# Reshaping a minibinder against a Sphingopyxis nuclease

The surface this minibinder covers on a nuclease from Sphingopyxis has three neighbouring parts. There are strands bearing histidine, arginine and lysine, a short helix with a proline among charged residues, and a loop presenting an arginine and a tyrosine.

Target sequence: MRDSVEAQRSDCSRIVVHDGDTFRCGGMKVRLVAASGPVDAPEFDTSPRCEADRDGWCDQDLAERARNWLDDMLSGGPVQLNCTGSDRYGRALCRASVNGRDAGDALVAEGFAKIEDRWR

Starting binder, 89 residues: NYYYYYFFYYELNRIYRQFNLRGTVDRDYAIDLIDIFLDDDEDDADDLVRVIVRENPGLTRRQRRRLRRALRRLYREFRRLRRRLRRAL

Folding the sequences together gives this model.
Amino acid sequence: MRDSVEAQRSDCSRIVVHDGDTFRCGGMKVRLVAASGPVDAPEFDTSPRCEADRDGWCDQDLAERARNWLDDMLSGGPVQLNCTGSDRYGRALCRASVNGRDAGDALVAEGFAKIEDRWR
Amino acid sequence: NYYYYYFFYYELNRIYRQFNLRGTVDRDYAIDLIDIFLDDDEDDADDLVRVIVRENPGLTRRQRRRLRRALRRLYREFRRLRRRLRRAL
Repeated sequence: MRDSVEAQRSDCSRIVVHDGDTFRCGGMKVRLVAASGPVDAPEFDTSPRCEADRDGWCDQDLAERARNWLDDMLSGGPVQLNCTGSDRYGRALCRASVNGRDAGDALVAEGFAKIEDRWR
Repeated sequence: NYYYYYFFYYELNRIYRQFNLRGTVDRDYAIDLIDIFLDDDEDDADDLVRVIVRENPGLTRRQRRRLRRALRRLYREFRRLRRRLRRAL
């Protein structure tokens, strides 16, 4: 995969939402980006981050709500991606929108995610 | 239940040594890879193959195929192990 992936309209043949900041769009794993930078969603209690060192944002109920909210939003219409790079885990860094509404911005506004610490 | 992520960490480091790959797989990197694992052994392994190949441009075509098979096997075994451990609790 190239370091930069440029999104096209109606870009996801299938969607699998992992949590509030990561989903698969066709064959591409996406890290969701808001206007101010990549978003961090709360982690499930079964996340290795929460099991191993407990220094993350660990909140099972909020993680489930964030994931479900994102899944509902991305299911509401064609998804448009605008991708500008990838991270060291192989995720494409993308803005995502449905019907003109930006998913990253919406999750942050709803309290389901926050901007990654180094971007604040 | 920390044991299953040590399995992934140990096995991934073994693969790095087997293929003489550049870079270091520390515990945090392994944890982050597991955290974003979507239970699709082939797609998740292929994501990591792309990262490794980008950082190791000297790998031959044969080495890349062997690496892909090794990583697909690792993710499959990890998925099975994690499922077993979660059922045992």

All structures and binding effects here are model predictions, not experimental findings. A script chose the changes, which were always made in the binder and applied to the best design so far.

## Step 1: Leu38Ser/Asp43Gln

Leu38, in the binder's second helix, lay against the target's His18, Arg24 and Lys29. Asp43, in the third, paired with target Arg14 and touched Arg24. With both replaced, the predicted binding roughly matched the starting design's, and the start was kept.

Ser38 had no steady contact, and Gln43 only rested on Arg24. The binder shifted, and new contacts, including a hydrogen bond from its Asp39 to His18, may have offset the losses.

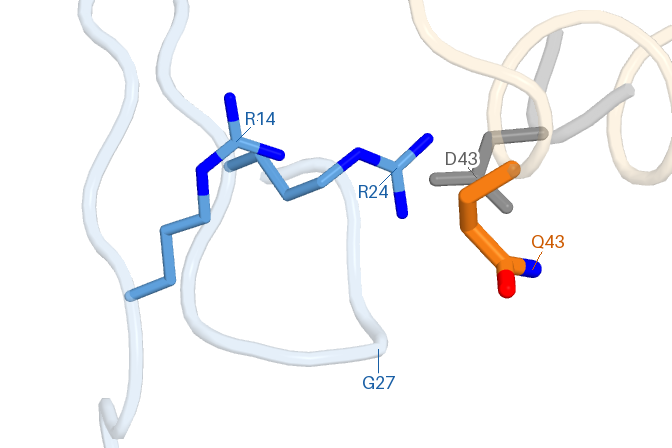
Asp43Gln near target Arg14, Arg24 and Gly27, with the old side chain gray, the new one orange and target residues blue. These views use one predicted model apiece and draw its polar contacts as dashes; a bond that most other predictions lack is treated as absent in the text.

## Step 2: Tyr29Phe/Val51Ala

Tyr29, in the second helix, packed against the target's Arg88 and Tyr89 and hydrogen-bonded to the Arg88 backbone. Val51, in the third, grazed the same loop. The predicted result was much worse binding, and the pair was dropped.

Phe29 kept the packing but lacked the hydroxyl for the bond, while Ala51 hardly reached the loop. Farther away, the binder lost its salt bridge to Arg14 and some Leu38 packing, so the cost may have been spread across the interface.

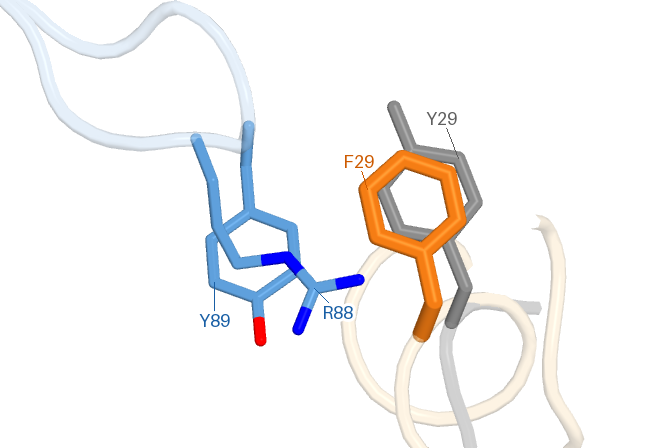
Tyr29Phe beside target Arg88 and Tyr89.

## Step 3: Tyr2Asp/Tyr29Phe/Ile34Met

Tyr2, near the binder's N-terminus, touched target Glu51, Tyr29 held the Arg88 loop, and Ile34, in the second helix, sat on target Pro48. The three changes left the modelled association about where it was, and none was kept.

Asp2 lost contact, while Phe29 and Met34 preserved the packing. Losing the Tyr29 hydroxyl was therefore not always costly.

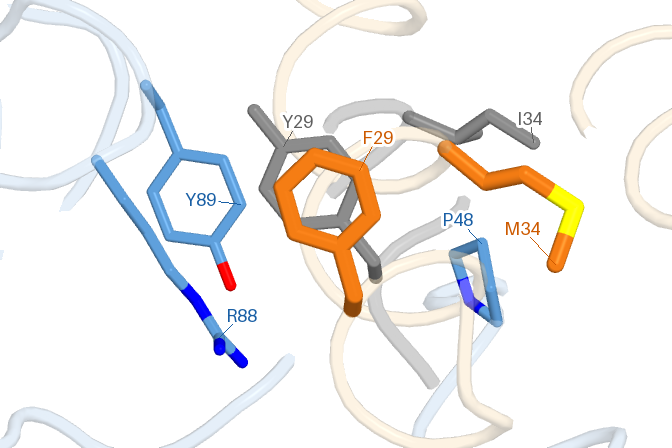
Tyr29Phe and Ile34Met with target Pro48, Arg88 and Tyr89.

## Step 4: Ile34Met/Asp39Gln/Asp43Gln

Ile34 touched the target's Pro48, Asp39 had no steady partner, and Asp43 paired with target Arg14. Predicted affinity rose above that of the start, making this the best design so far.

Met34 stayed on Pro48, and Gln43 only brushed Arg24. Gln39 packed against target His18 and Lys29 and hydrogen-bonded to the lysine, plausibly helped by its longer reach. The binder also shifted, bringing Leu38 onto Pro48 and breaking Tyr29's bond to Arg88, so no single change can take the credit.

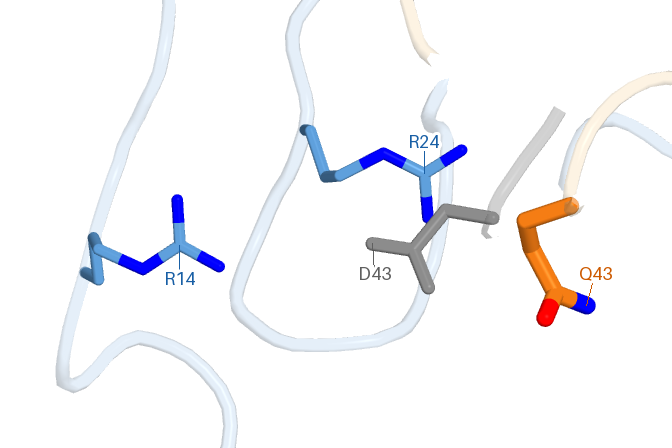
Asp43Gln with target Arg14 and Arg24.

## Step 5: Tyr29Phe/Val51Ala

In the shifted pose, Tyr29 packed against the target's Arg88 and Tyr89, and Val51 against Arg88. Modelling suggested that the binder gained affinity from the pair this time, and both were carried forward.

Phe29 kept its packing and Ala51 lightly touched the loop. The binder's Asp47 gained contact with Gly90, and its Arg54 bonded to the Asp87 backbone. Perhaps the smaller alanine let the third helix settle closer, while the tyrosine had no hydrogen bond left to lose. The same changes can fare very differently in another background.

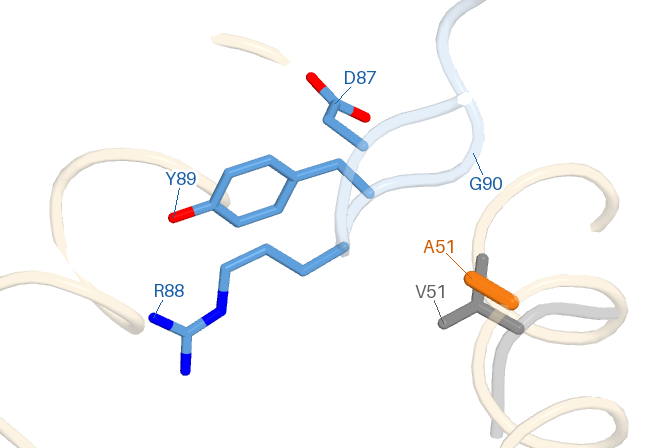
Val51Ala facing target Asp87, Arg88, Tyr89 and Gly90.

## Step 6: Asp40Gly/Gln43Phe

Asp40, in a binder loop, hydrogen-bonded to target His18 and formed a salt bridge with Arg24. Gln43 by now bonded to Arg24 and the Gly27 backbone. This variant had lower predicted affinity than the best design so far and was set aside.

Neither new residue held a contact. The binder's Asp41 picked up Arg24, but apparently could not replace two polar anchors.

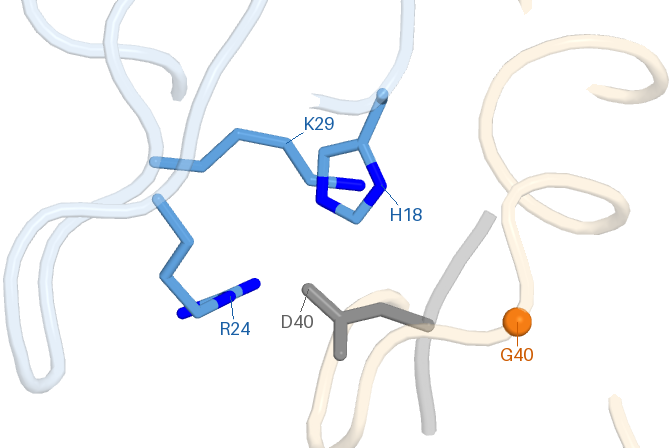
Asp40Gly near target His18, Arg24 and Lys29.

## Step 7: Leu33Val/Leu38Met

These second-helix leucines covered the target's Tyr89 and Pro48, respectively. After the swap, the best design so far remained the better predicted binder.

Val33 and Met38 touched the same partners, though Gln43 lost its bond to target Gly27. The contacts do not clearly explain the decline.

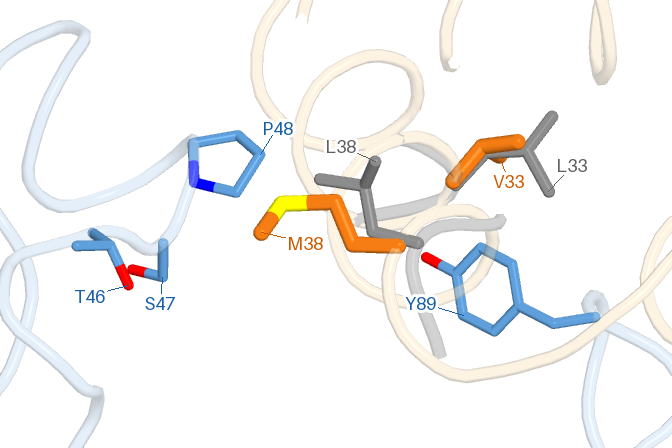
Leu33Val and Leu38Met with target Thr46, Ser47, Pro48 and Tyr89.

## Step 8: Asn1Lys/Gln39Arg/Leu48Phe

Asn1 grazed target Glu51, Gln39 bonded to His18 and Lys29, and Leu48, in the third helix, just reached Arg88 and Tyr89. The prediction was weaker binding, so all three were discarded.

Lys1 found no partner, and Phe48 packed against Tyr89. Arg39 left His18 and Lys29 for a salt bridge with target Asp19 and contact with Phe44, possibly a poor trade.

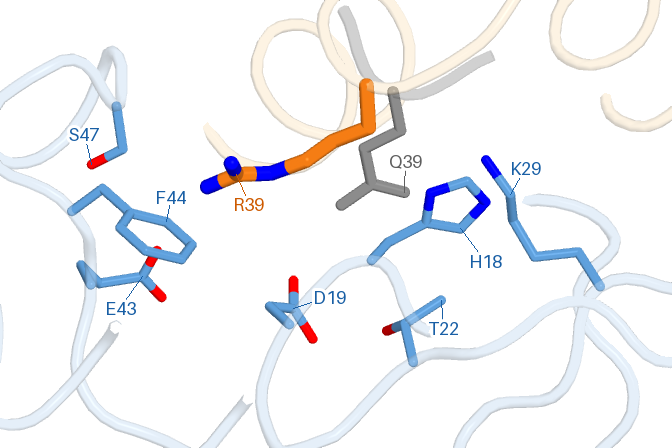
Gln39Arg among target His18, Asp19, Thr22, Lys29, Glu43, Phe44 and Ser47.

## Step 9: Met34Ile/Ala51Val

Met34 rested on the target's Pro48, and Ala51 skimmed its Asp87–Gly90 loop. Restoring the original residues greatly weakened the modelled association, and the reversal was not kept.

Ile34 still touched Pro48 and Val51 pressed on Tyr89, but the binder's Tyr4 lost its bond to Glu51 and its Asp35 changed partners. These β-branched side chains may have fitted the shifted pose poorly, though their effects cannot be separated.

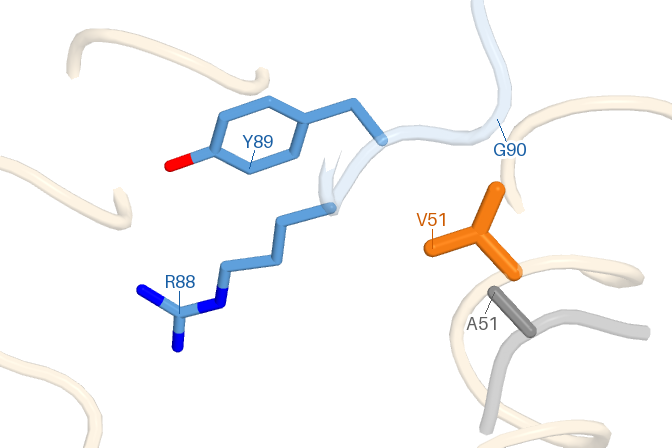
Ala51Val near target Arg88, Tyr89 and Gly90, with the old binder laid onto the new pose.

## Step 10: Phe29Leu/Ile31His

Phe29 spanned the target's Arg88 and Tyr89, while Ile31, also in the second helix, covered Pro48 and Arg49. Computed affinity fell far below that of the best design so far, which stayed in place.

Leu29 reached only Tyr89, and His31 touched Arg49 and Asp53 but left Pro48. Giving up nonpolar packing at both sites probably hurt.

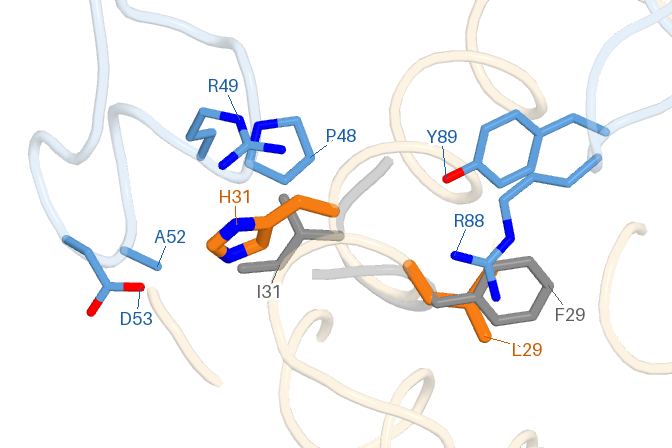
Phe29Leu and Ile31His with target Pro48, Arg49, Ala52, Asp53, Arg88 and Tyr89.

## Step 11: Arg27Lys/Leu38Val/Ala51Gly

Arg27, in the second helix, paired with target Asp53, Leu38 touched Pro48, and Ala51 skimmed the Tyr89 loop. In the model the binder roughly retained its affinity, and the changes were not adopted.

Lys27 lost the salt bridge, Val38 stayed on Pro48, and Gly51 remained near the loop. The binder's Asp35 took over pairing with target Arg49 from Asp28, a rearrangement that may have absorbed the changes.

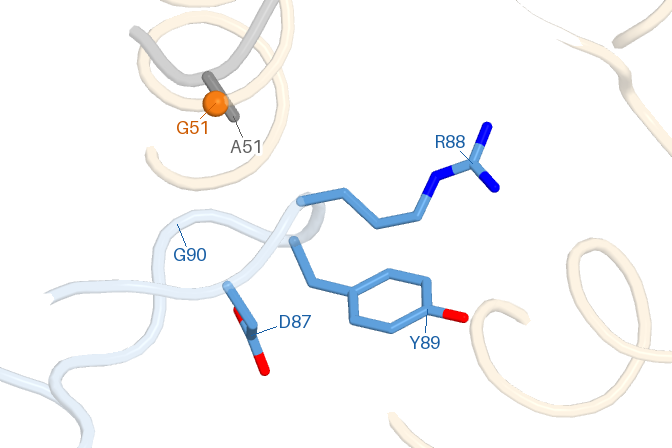
Ala51Gly facing target Asp87, Arg88, Tyr89 and Gly90.

## Step 12: Phe7Tyr/Ile36Ala

Phe7, in the first helix, had no steady target contact. Ile36, in the second, packed against the target's Tyr89 and Arg91. Predicted affinity was much lower for this variant, and it was dropped.

Tyr7 made no contact either, and Ala36 merely brushed Lys29. The lost isoleucine packing is the likelier cause, although an indirect effect of Tyr7 remains possible.

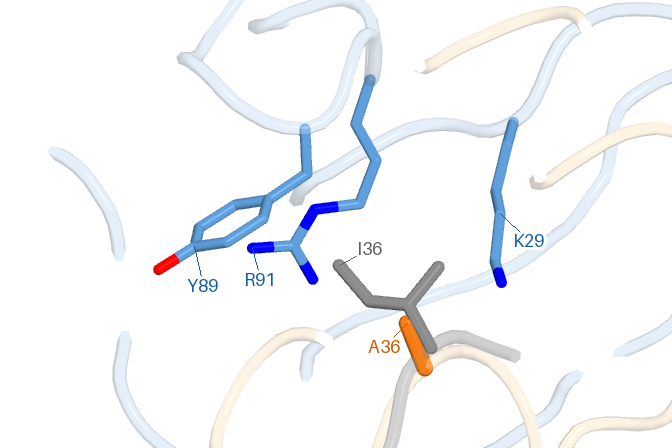
Ile36Ala with target Lys29, Tyr89 and Arg91.

## Step 13: Tyr4His/Tyr5Val/Gln39Lys

In the first helix, Tyr4 bonded to target Glu51, and Tyr5 to the backbone of Pro48 and Ala52. Gln39 engaged His18 and Lys29. The best design so far was predicted to outperform this variant by a wide margin, and was retained.

His4 kept its bond, but Val5 could only pack. Lys39 still touched His18 and, like arginine before it, exchanged Lys29 for Asp19. A positive charge may sit badly beside the target's lysine.

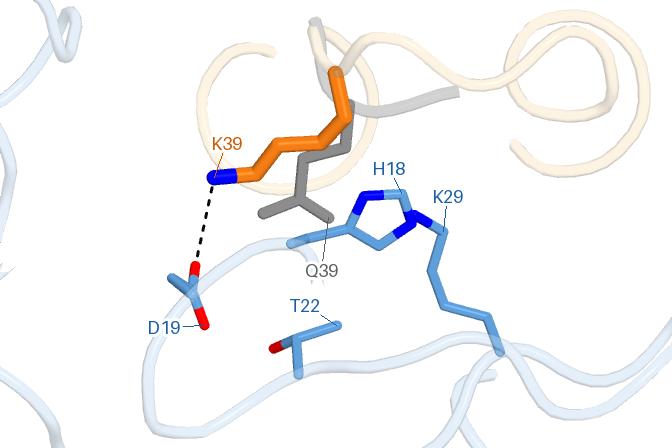
Gln39Lys among target His18, Asp19, Thr22 and Lys29.

## Step 14: Gln43Asn/Asp47Gln

Gln43 bonded to the target's Arg24 and Gly27. Asp47, a turn along the third helix, paired with Arg24 and touched Gly90. Binding was expected to be much worse, and neither change was kept.

Asn43, one carbon shorter, made no steady contact. Gln47 took up the Gly27 bond but had no charge for a salt bridge. Releasing Arg24 at both positions probably contributed.

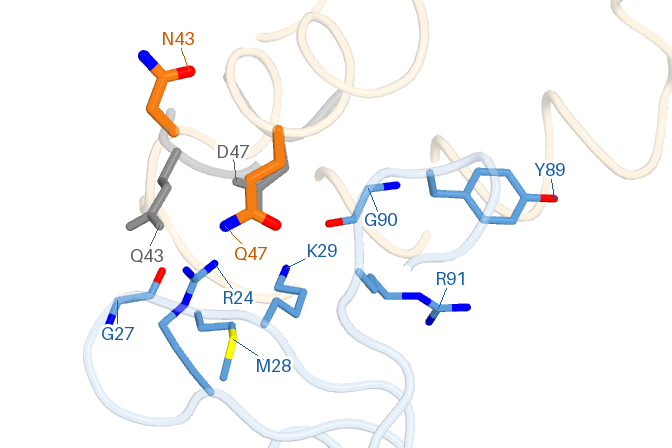
Gln43Asn and Asp47Gln with target Arg24, Gly27, Met28, Lys29, Tyr89, Gly90 and Arg91.

## Step 15: Gln43Val/Asp47Asn/Arg54Gly

Gln43 and Asp47 held target Arg24, while the binder's Arg54, farther along that helix, bonded to Ser86 and the Asp87 backbone. The changes sharply weakened the predicted association and were discarded.

Val43 and Gly54 lost contact, and Asn47 kept only Gly90. The binder's Asp40 and Asp44 also lost their bridges to Arg24, though Asp41 gained one. Much of the polar network had gone, and glycine may also have loosened the helix.

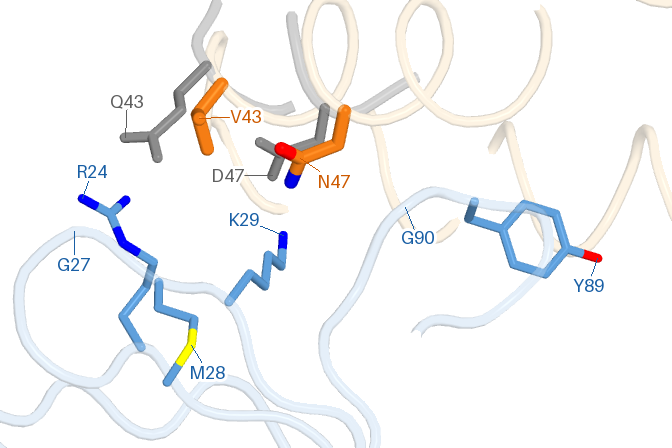
Gln43Val and Asp47Asn with target Arg24, Gly27, Met28, Lys29, Tyr89 and Gly90.

## Step 16: Ile36Gln/Asp44Trp/Arg54Asn

Ile36 covered the target's Tyr89 and Arg91, Asp44 in the third helix paired with Arg24 and Lys29, and Arg54 bonded to Ser86 and Asp87. Modelled affinity stood below that of the best design so far, so nothing carried forward.

Gln36 kept Tyr89 and bonded to Lys29, but Trp44 and Asn54 made only glancing contacts. One new hydrogen bond seemingly could not cover the lost salt bridges and other contacts.

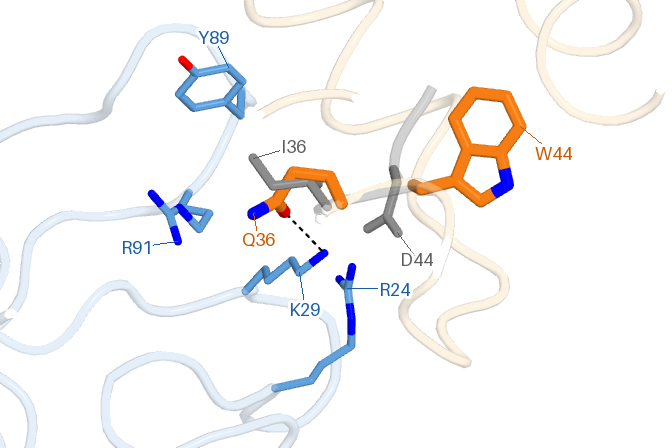
Ile36Gln and Asp44Trp with target Arg24, Lys29, Tyr89 and Arg91.

## Step 17: Leu48Ile/Arg54Leu/Arg86Asn

Leu48 grazed the target's Arg88 and Tyr89, Arg54 bonded to Ser86 and Asp87, and Arg86, in the binder's fourth helix, paired with target Glu51. Modelling suggested a large loss of affinity, and the variant was set aside.

Ile48 packed against Tyr89, but Leu54 and Asn86 touched nothing steadily. Removing two long, charged side chains likely outweighed the added packing.

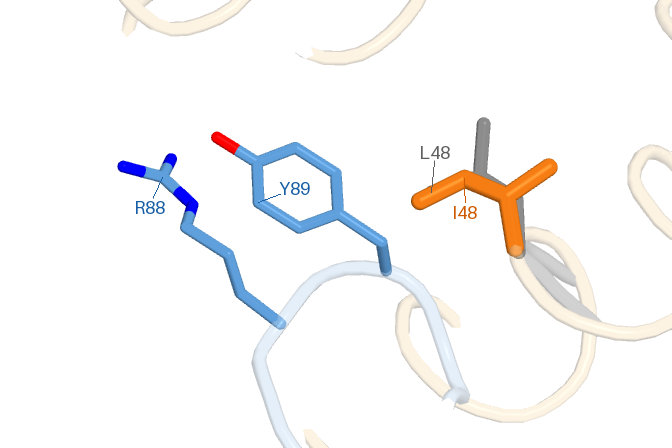
Leu48Ile beside target Arg88 and Tyr89.

## Step 18: Leu48Phe/Arg87Ala

Leu48 only just reached the target's Arg88 and Tyr89, and Arg87, in the binder's fourth helix, had no steady partner. Predicted affinity was higher, and this became the best design so far.

Phe48 packed against Tyr89, Ala87 stayed out of contact, and the binder's Tyr2 gained contact with Glu51. Aromatic packing is a plausible reason, but Phe48 was never tried alone, and in step 8 it accompanied a decline.

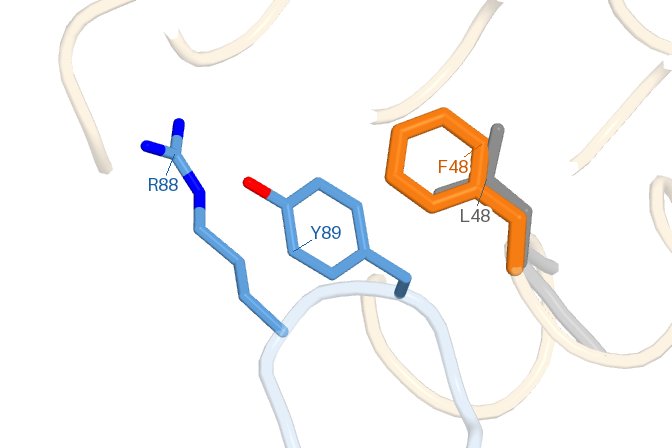
Leu48Phe beside target Arg88 and Tyr89.

## Step 19: Tyr2Phe/Ile36His

Tyr2 lay on the target's Glu51 and Ala52, and Ile36 on Tyr89 and Arg91. The best design so far remained the stronger predicted binder, and both changes were dropped.

Phe2 kept only Ala52. His36 kept both partners and added a bond from its backbone to Lys29, while the binder's Asp28 came close to the like-charged target Asp55. That repulsion or a poorer fit could explain the result.

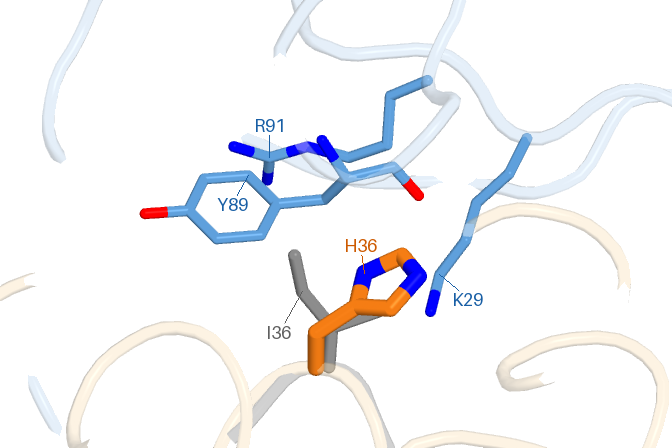
Ile36His with target Lys29, Tyr89 and Arg91.

## The final design

The best design overall came from step 18 and carried Tyr29Phe/Ile34Met/Asp39Gln/Asp43Gln/Leu48Phe/Val51Ala/Arg87Ala. It was predicted to bind far better than the start, with a confidently modelled interface.

Final sequence: NYYYYYFFYYELNRIYRQFNLRGTVDRDFAIDLMDIFLQDDEQDADDFVRAIVRENPGLTRRQRRRLRRALRRLYREFRRLRRRLRAAL

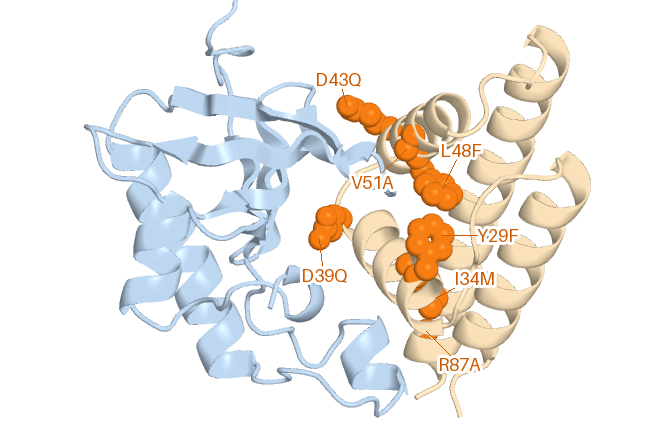
The final complex, with the target pale blue, the binder pale orange and side chains that differ from the start as orange spheres.

## What this target wants from a binder

The predictions favor nonpolar side chains around two target residues. The binder's Phe29, Leu33, Ile36 and Phe48 surrounded Tyr89, and its Ile31, Met34 and Leu38 covered Pro48. In this pose, a small residue at binder position 51 appeared to suit the nearby Tyr89 loop.

The target's His18, Arg24 and Lys29 called for polar partners: glutamine at binder positions 39 and 43, and aspartate at 40 and 44. Variants that gave up Asp47 also fared poorly. Elsewhere, binder Asp28 and Asp32 paired with target Arg49, binder Arg54 reached Ser86, and binder Tyr4, Arg82 and Arg86 held Glu51.

The predictions argue against a positive charge at binder position 39, small or polar replacements for Ile36, and removing Arg54 or the acids facing Arg24 and Lys29. Because every step combined changes, these preferences are inferences, and they may not survive a shift in pose.